# Side-chain replacements in a nanobody against an SOS response-associated peptidase

The starting design was a nanobody (VHH) modelled against an SOS response-associated peptidase family protein from Paracoccaceae.

Target sequence: MRNTRSPHWRPWLGPESRCLVPLTAFNEGSWLEPVDPGVVMFFAGIEVRGWRSVRRVRDGETEDDLFAFLTTTPSAEVAAIHEKAMPVVLTTQEEWQAWLTLPWPQAGALQRPLPDGTLRVAE

Starting nanobody: QVQLVESGGGLVQAGGSLRLSCAASGSILSDYDFGWYRQAPGKQREVVATSTTNNVIIYADSVKGRFTISRDNDKNTVDLQMNNLKPEDTADYYCRAKIFAPGGRLRKYWGQGTQVTVSS

Predicted starting complex, target first:
């Protein structure tokens, strides 16, 4: 989810739809991990109401919400492996609080890559 | 399945304290995020406090320093201690459990809510 100005995403930009999706590493053709192994990372997630059109919940299936996460331009490390996008990753208490609580104008400012030098390619 | 029942709401004078409790069916699982939310009359529901599976705790700015979220595995509860209450804290308070599932899915469970009224 990169074009947050699209009218398609407008119902989901409020703080009630935001979530923090935990991760320890991610893959963009190679595995990427934080240089500092103590860093706690989350994707900047958005919860989208799940819907099953059909009709039928025969085997006790329940309707689940879906989640998506923001993407952004790559940091130097991700660009070095020839990728043109990366997930938005949040790593500080201030960022997590802003993502979960602030109106979209302030929360949307978090749609940016991790700073150069914070990730490395894992072997 | 998780079922959540909130308790501890009521009427309290400004400056007072309340402790809300969210009783979960089964154990409080390490795989679940928990949160307290509130909805005041005429306003949208907002997050008050969350506790993630990896023990990250986040508070809304309006309650930081006054409210404390905690898990109690012996009682199977997630509590919200509310101190120095203000009239603007008046709202219905809801507990939510959430878990991420395969295939880009998440499951959410809500309690029915408990009313907090703070009089001046």
């Amino acid at each position: 989810m990169r074009n947050t100005r699209s009218p398609h995403w407008r119902p989901w930009l409020g703080p009630e739809s935001r979530c923090l999706v935990p991760l320890t590493a991610f893959n963009e053709g190679s595995w990427l991990e934080p240089v500092d192994p103590g860093v706690v990372m989350f994707f900047a997630g958005i919860e989208v109401r799940g819907w099953r059109s059909v009709r039928r919940v025969r085997d006790g299936e329940t309707e689940d919400d879906l989640f998506a996460f923001l993407t952004t331009t790559p940091s130097a490390e991700v660009a070095a492996i020839h990728e043109k996008a990366m997930p938005v990753v949040l790593t500080t208490q201030e960022e997590w609080q802003a993502w979960l609580t602030l109106p979209w104008p302030q929360a949307g400012a978090l749609q940016r890559p991790l700073p150069d030098g914070t990730l490395r390619v894992a072997e | 399945q998780v079922q959540l029942v909130e308790s501890g709401g009521g009427l309290v004078q400004a400056g007072g304290s309340l402790r809300l409790s969210c009783a979960a069916s089964g154990s409080i699982l390490s795989d679940y995020d928990f949160g307290w939310y509130r909805q005041a009359p005429g306003k949208q529901r907002e997050v008050v406090a969350t506790s993630t599976t990896n023990n990250v705790i986040i508070y809304a700015d309006s309650v930081k320093g006054r409210f404390t979220i905690s898990r109690d595995n012996d009682k199977n509860t997630v509590d919200l201690q509310m101190n120095n209450l203000k009239p603007e804290d008046t709202a219905d308070y809801y507990c939510r459990a959430k878990i991420f599932a395969p295939g880009g899915r998440l499951r959410k469970y809500w309690g029915q809510g408990t009313q907090v009224t703070v009089s001046s």

All structures and binding effects here are predictions, not measurements, and may be mistaken. Numbering is sequential along each chain, without an antibody scheme.

In CDR2, T52, N54 and V56 gathered around target F42, while I58 lay against target W96, Q97 and L100. Binder I57, Y59 and D61 added hydrogen bonds to target Q93 or Q97. In CDR3, F100 nestled among target C19, V21, P22 and F67, and binder G104 and L106 paired with the backbone of target F67 and D65. Binder K98, R105, R107 and K108 formed salt bridges with an acidic patch, target E47, D64 and D65.

Each design was built on and compared with the baseline, the best design so far.

## T53I + K108A

Predicted binding was stronger with T53I + K108A, which became the baseline. Binder I53 only grazed target P22, while A108 gave up the lysine's salt bridges to target E47 and D65. The bridges to target D64 also disappeared, suggesting that these charge pairs were worth little overall.

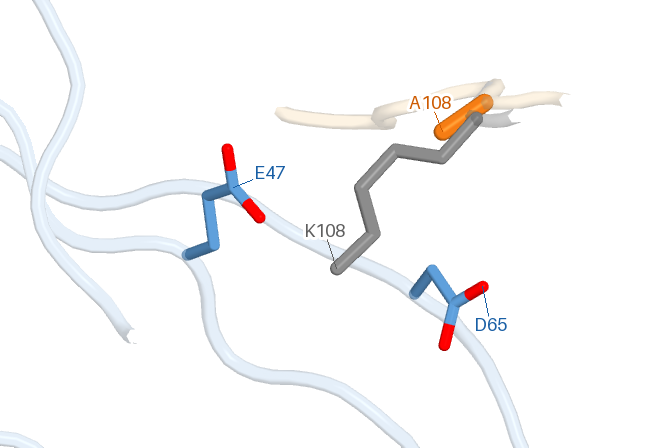
K108A beside target E47 and D65, with the old side chain gray, the new one orange and target residues blue. The close-ups each come from a single predicted structure, whose polar contacts are dashed; the text follows the consensus of the predictions, so the two can differ.

## I58A + L106T

The calculation strongly disfavored I58A + L106T. Binder A58 reached only target L100, losing W96 and Q97, and the nanobody shifted. Binder T106 kept its backbone bond and hydrogen-bonded to target E47, apparently too little to repay the lost nonpolar contact.

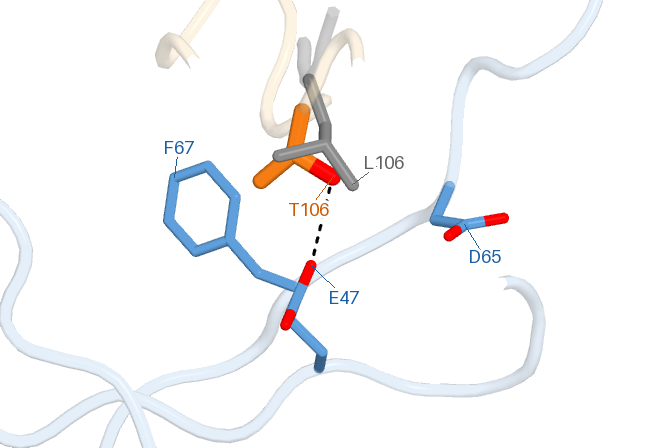
L106T with target E47, D65 and F67, the old binder superimposed on the new pose.

## T50N

T50N left predicted binding essentially unchanged and was not kept. Asparagine met target L100 more fully than threonine had, but a polar amide probably gains little against leucine.

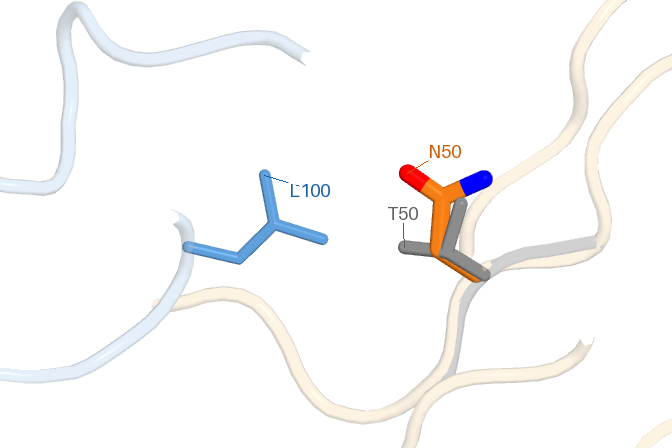
T50N beside target L100.

## V56I + I58F

V56I + I58F was inferior by the score. Binder I56 retained target F42 and W96. The ring of F58 reached target L20 and Q93 but left Q97, which also lost its hydrogen bond from binder D61. The added bulk may have fitted poorly against this helix.

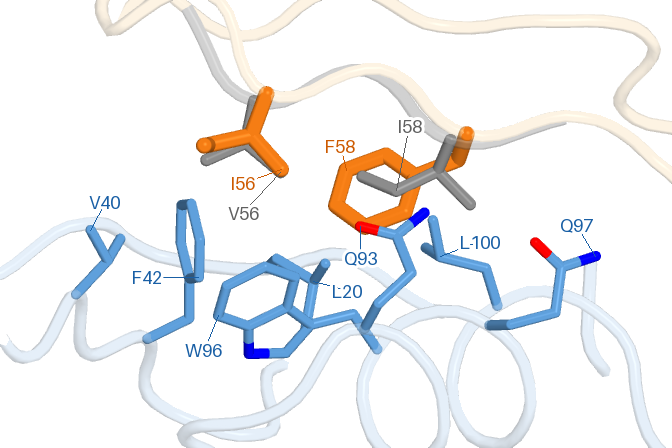
V56I and I58F among target L20, F42, Q93, W96, Q97 and L100.

## I57H + F100G

I57H + F100G was predicted to weaken binding greatly. Binder H57 preserved the backbone bond to target Q93, but G100 lost all the ring's contacts with target C19, V21, P22 and F67. Uncovering that hydrophobic patch was the likelier cause, although binder Y59 also lost its bond to target Q97.

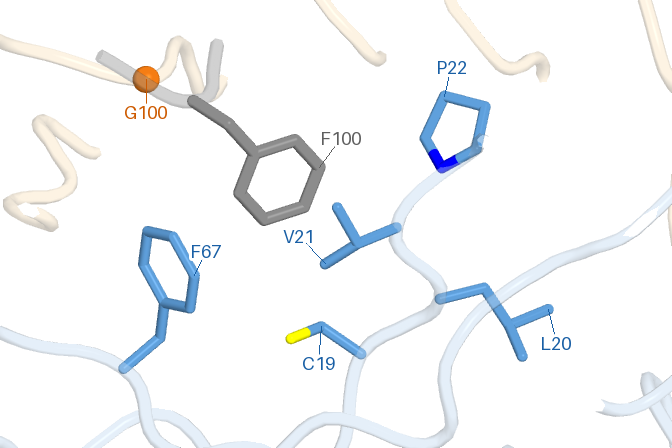
F100G with target C19, L20, V21, P22 and F67.

## I58S + G104V

Predicted binding was much weaker with I58S + G104V. The nanobody could not be placed reliably, so no new contacts could be read. Serine would offer little to target W96 and L100, and branched valine might strain the backbone pairing with target F67.

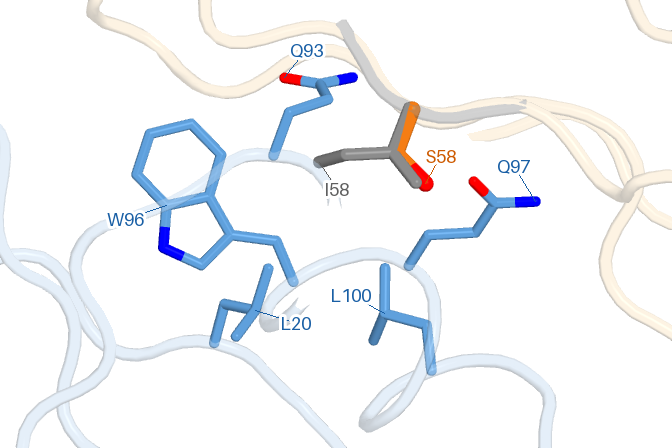
I58S overlaid on the earlier pose, near target W96, Q97 and L100.

## G104M

G104M was favored by the calculation and carried forward. Methionine kept glycine's backbone bond to target F67 and laid its side chain against target F67 and F69. Flexible and nonpolar, it probably helped by covering aromatic surface that glycine could not reach.

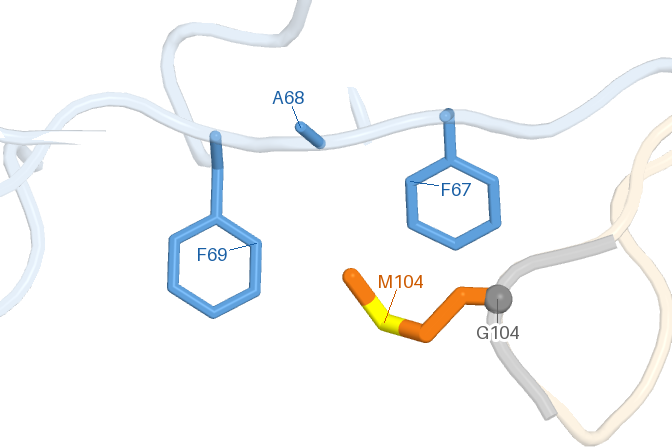
G104M beside target F67, A68 and F69.

## I28S + M104G + L106I

I28S + M104G + L106I was predicted to weaken binding. Binder position 28 made no lasting contact either way, and I106 kept leucine's contacts while adding target F67. Glycine surrendered methionine's side-chain contacts with target F67 and F69, which plausibly accounted for the decline.

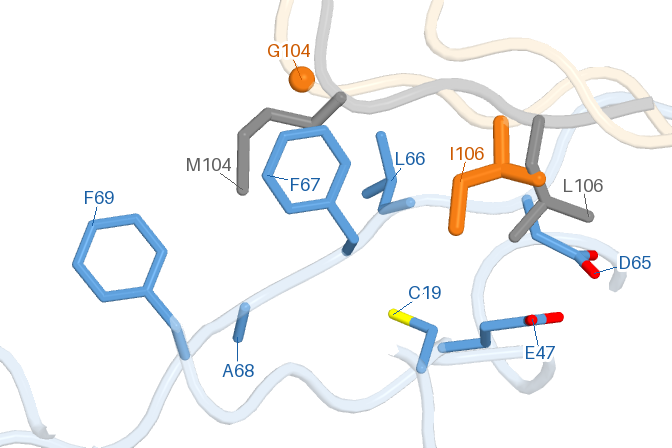
M104G and L106I with target E47, D65, F67 and F69.

## I58N + M104L + L106S

By the score, I58N + M104L + L106S was far inferior. No dependable binding geometry emerged. Binder positions 58 and 106 had both turned polar, possibly undermining CDR2 and CDR3 together, but the replacements could not be judged separately.

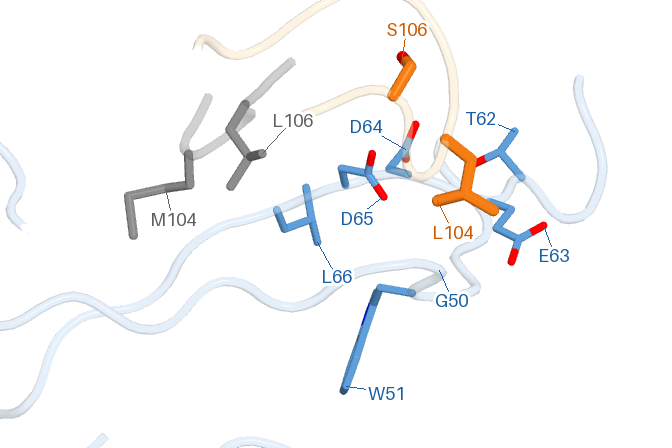
M104L and L106S overlaid on the earlier pose, with target W51, D64, D65 and L66.

## N54F + R105Y

N54F + R105Y made predicted binding much weaker. In the baseline, N54 had rested on target F42, and binder R105 had only skimmed target D65, L66 and F67. The new design's placement was uncertain, and the old contacts did not explain so large a loss.

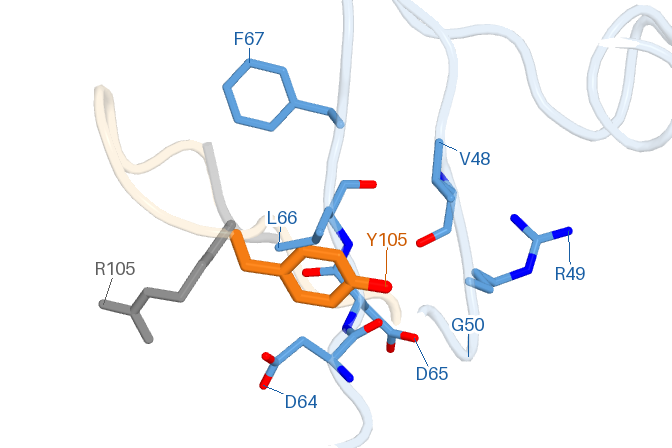
R105Y overlaid on the earlier pose, near target R49, D65, L66 and F67.

## I57P + M104F + L106F

The calculation disfavored I57P + M104F + L106F. All three positions kept their backbone bonds, but F104 missed target F69, and binder N54 and V56 came away from target F42. Rigid side chains may have adapted less well here.

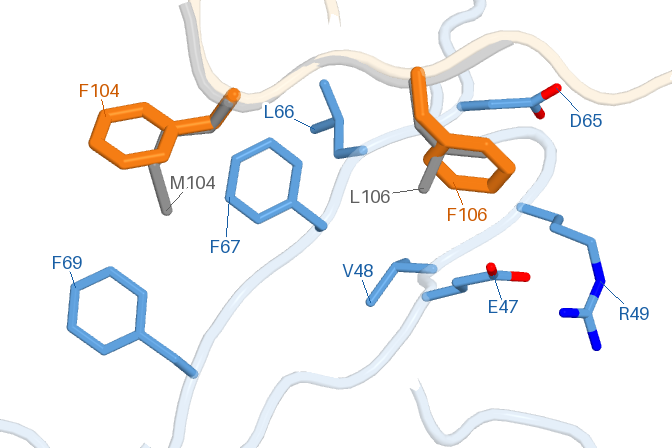
M104F and L106F with target E47, D65, L66, F67 and F69.

## A108K

Restoring lysine with A108K weakened predicted binding. Its salt bridges to target E47 and D65 returned, but it sat near the positive target R49, and binder R96 lost its own bridge to E47. Repulsion and competition for the same acid may have outweighed the restored pairs.

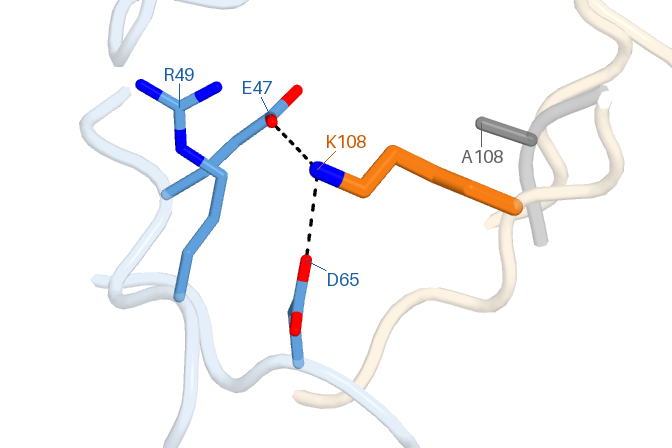
A108K beside target E47, R49 and D65.

## T52K

T52K was heavily disfavored by the calculation. Threonine had leaned on target F42, whereas lysine lay against target L100 in a shifted pose. Binder V56 lost target F42, and binder I57 lost its bond to target Q93. A long, charged side chain apparently did not fit the original arrangement.

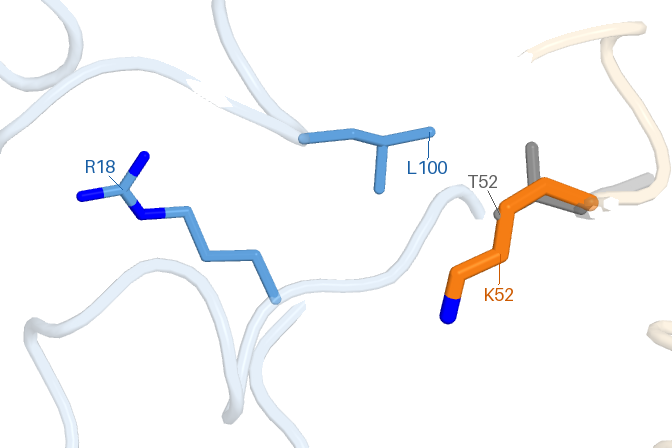
T52K with target R18 and L100, the old binder superimposed on the new pose.

## T52P + I57T + G103T

T52P + I57T + G103T was superior by the score and became the baseline. Binder P52 stayed on target F42, T57 kept the backbone bond to target Q93, and T103 made no lasting contact. Binder N54 left target F42, but I53 settled against target P22 and F42, and binder F100 gained target L20. Proline may have reshaped CDR2 helpfully, though its effect was not isolated.

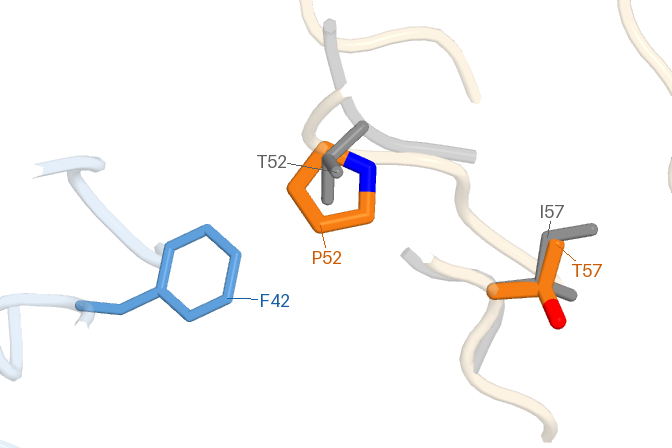
T52P and I57T with target F42.

## D33E + I53R + R96L

Predicted binding was weaker with D33E + I53R + R96L. Binder position 33 still only brushed target L20. R53 kept target F42 but traded P22 for V40, while binder L96 lost the salt bridge to target E47. Either the new charge on a nonpolar patch or the missing bridge could have been responsible.

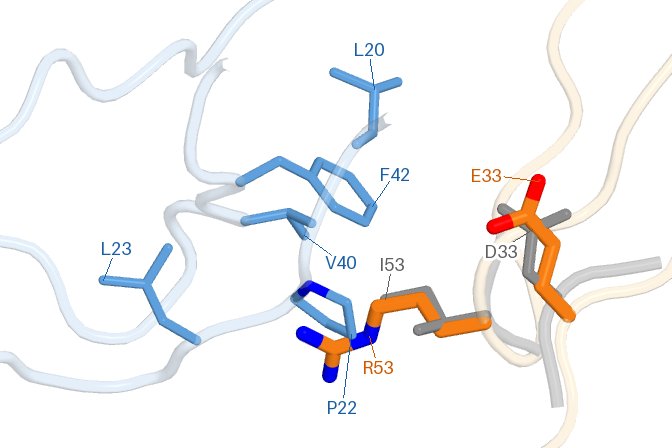
D33E and I53R with target L20, P22, V40 and F42.

## T57V + F100L + L106P

T57V + F100L + L106P was predicted to weaken binding sharply, and the modelled complex was unreliable. Proline lacks an amide hydrogen and may have disrupted backbone pairing with target D65. Leucine may also have underfilled the site of binder F100.

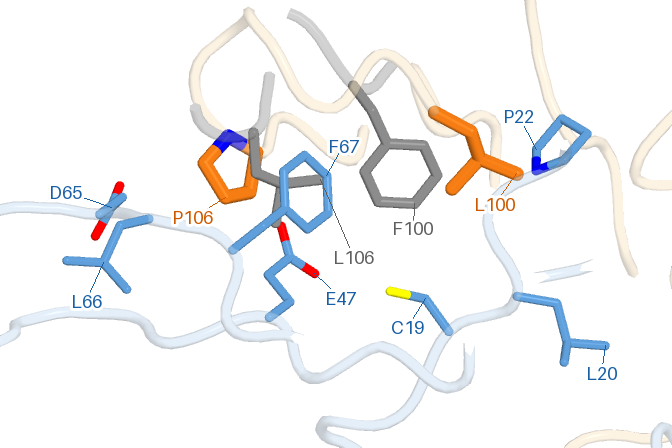
F100L and L106P with target C19, L20, P22, D65 and F67.

## I53V + R96Y

I53V + R96Y proved inferior by the score. Binder V53 still touched target P22 and F42, but Y96 offered nothing in place of the salt bridge to target E47. This again suggested a useful role for binder R96, although the smaller valine may have contributed.

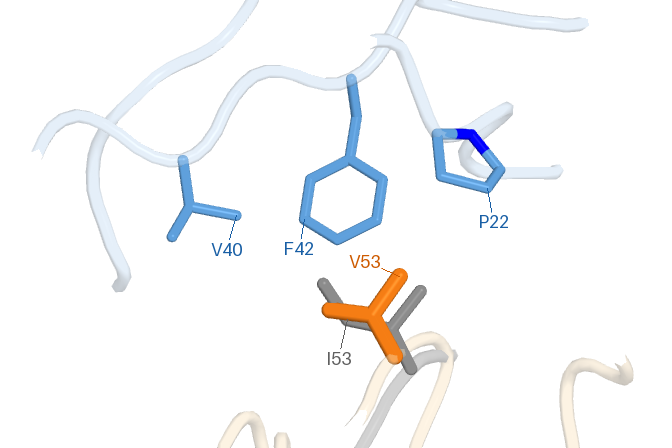
I53V beside target P22, V40 and F42.

## R96H + R105Y + L106I

Predicted binding was far weaker for R96H + R105Y + L106I. No trustworthy placement was available to explain it. The design removed the arginine that had paired with target E47 and shared R105Y with an earlier large loss, leaving both under suspicion.

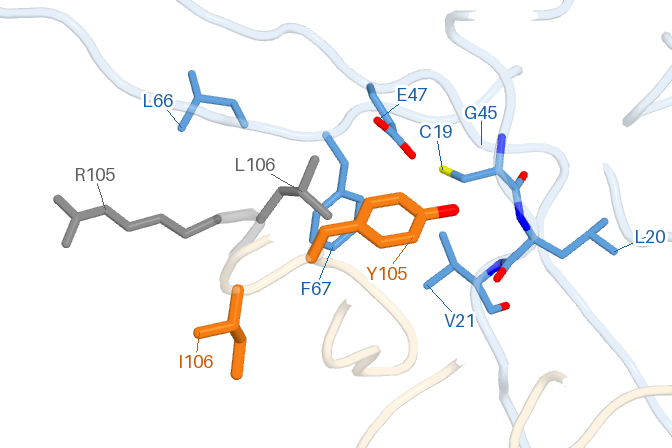
R105Y and L106I overlaid on the earlier pose, with target E47, L66 and F67.

## The final design

The best design carried T52P + T53I + I57T + G103T + G104M + K108A. Its predicted binding was far stronger than at the start, and its interface was modelled with confidence.

Final nanobody: QVQLVESGGGLVQAGGSLRLSCAASGSILSDYDFGWYRQAPGKQREVVATSPINNVTIYADSVKGRFTISRDNDKNTVDLQMNNLKPEDTADYYCRAKIFAPTMRLRAYWGQGTQVTVSS

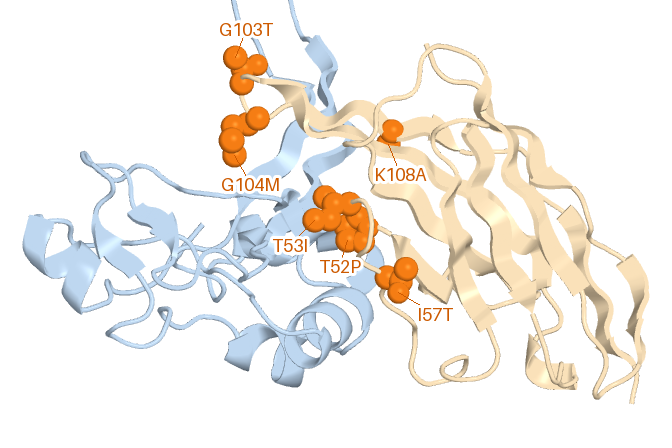
The final complex, with the target pale blue, the binder pale orange and side chains that differ from the start as orange spheres.

## What the predictions favor

In CDR2, the predictions favored a compact residue at 52 and a nonpolar one at 53, against target F42 and P22. Isoleucine at binder 58 suited the helix bearing target W96 and L100, flanked by hydrogen bonds to target Q93 and Q97. Designs with smaller, polar or aromatic residues at 58 fared worse, though all carried other replacements.

In CDR3, they favored F100 on the hydrophobic patch around target V21 and F67, methionine at 104 over target F67 and F69, and L106 paired with the backbone of target D65. Binder R96 and K98 supplied positive partners for target E47.

The clearest things to avoid, each tested alone, were lysine at binder 52 and lysine at 108, where extra salt bridges came with a nearby like charge. Combined replacements also argued against shrinking binder F100, removing R96, placing tyrosine at 105, or putting a polar residue or proline at 106.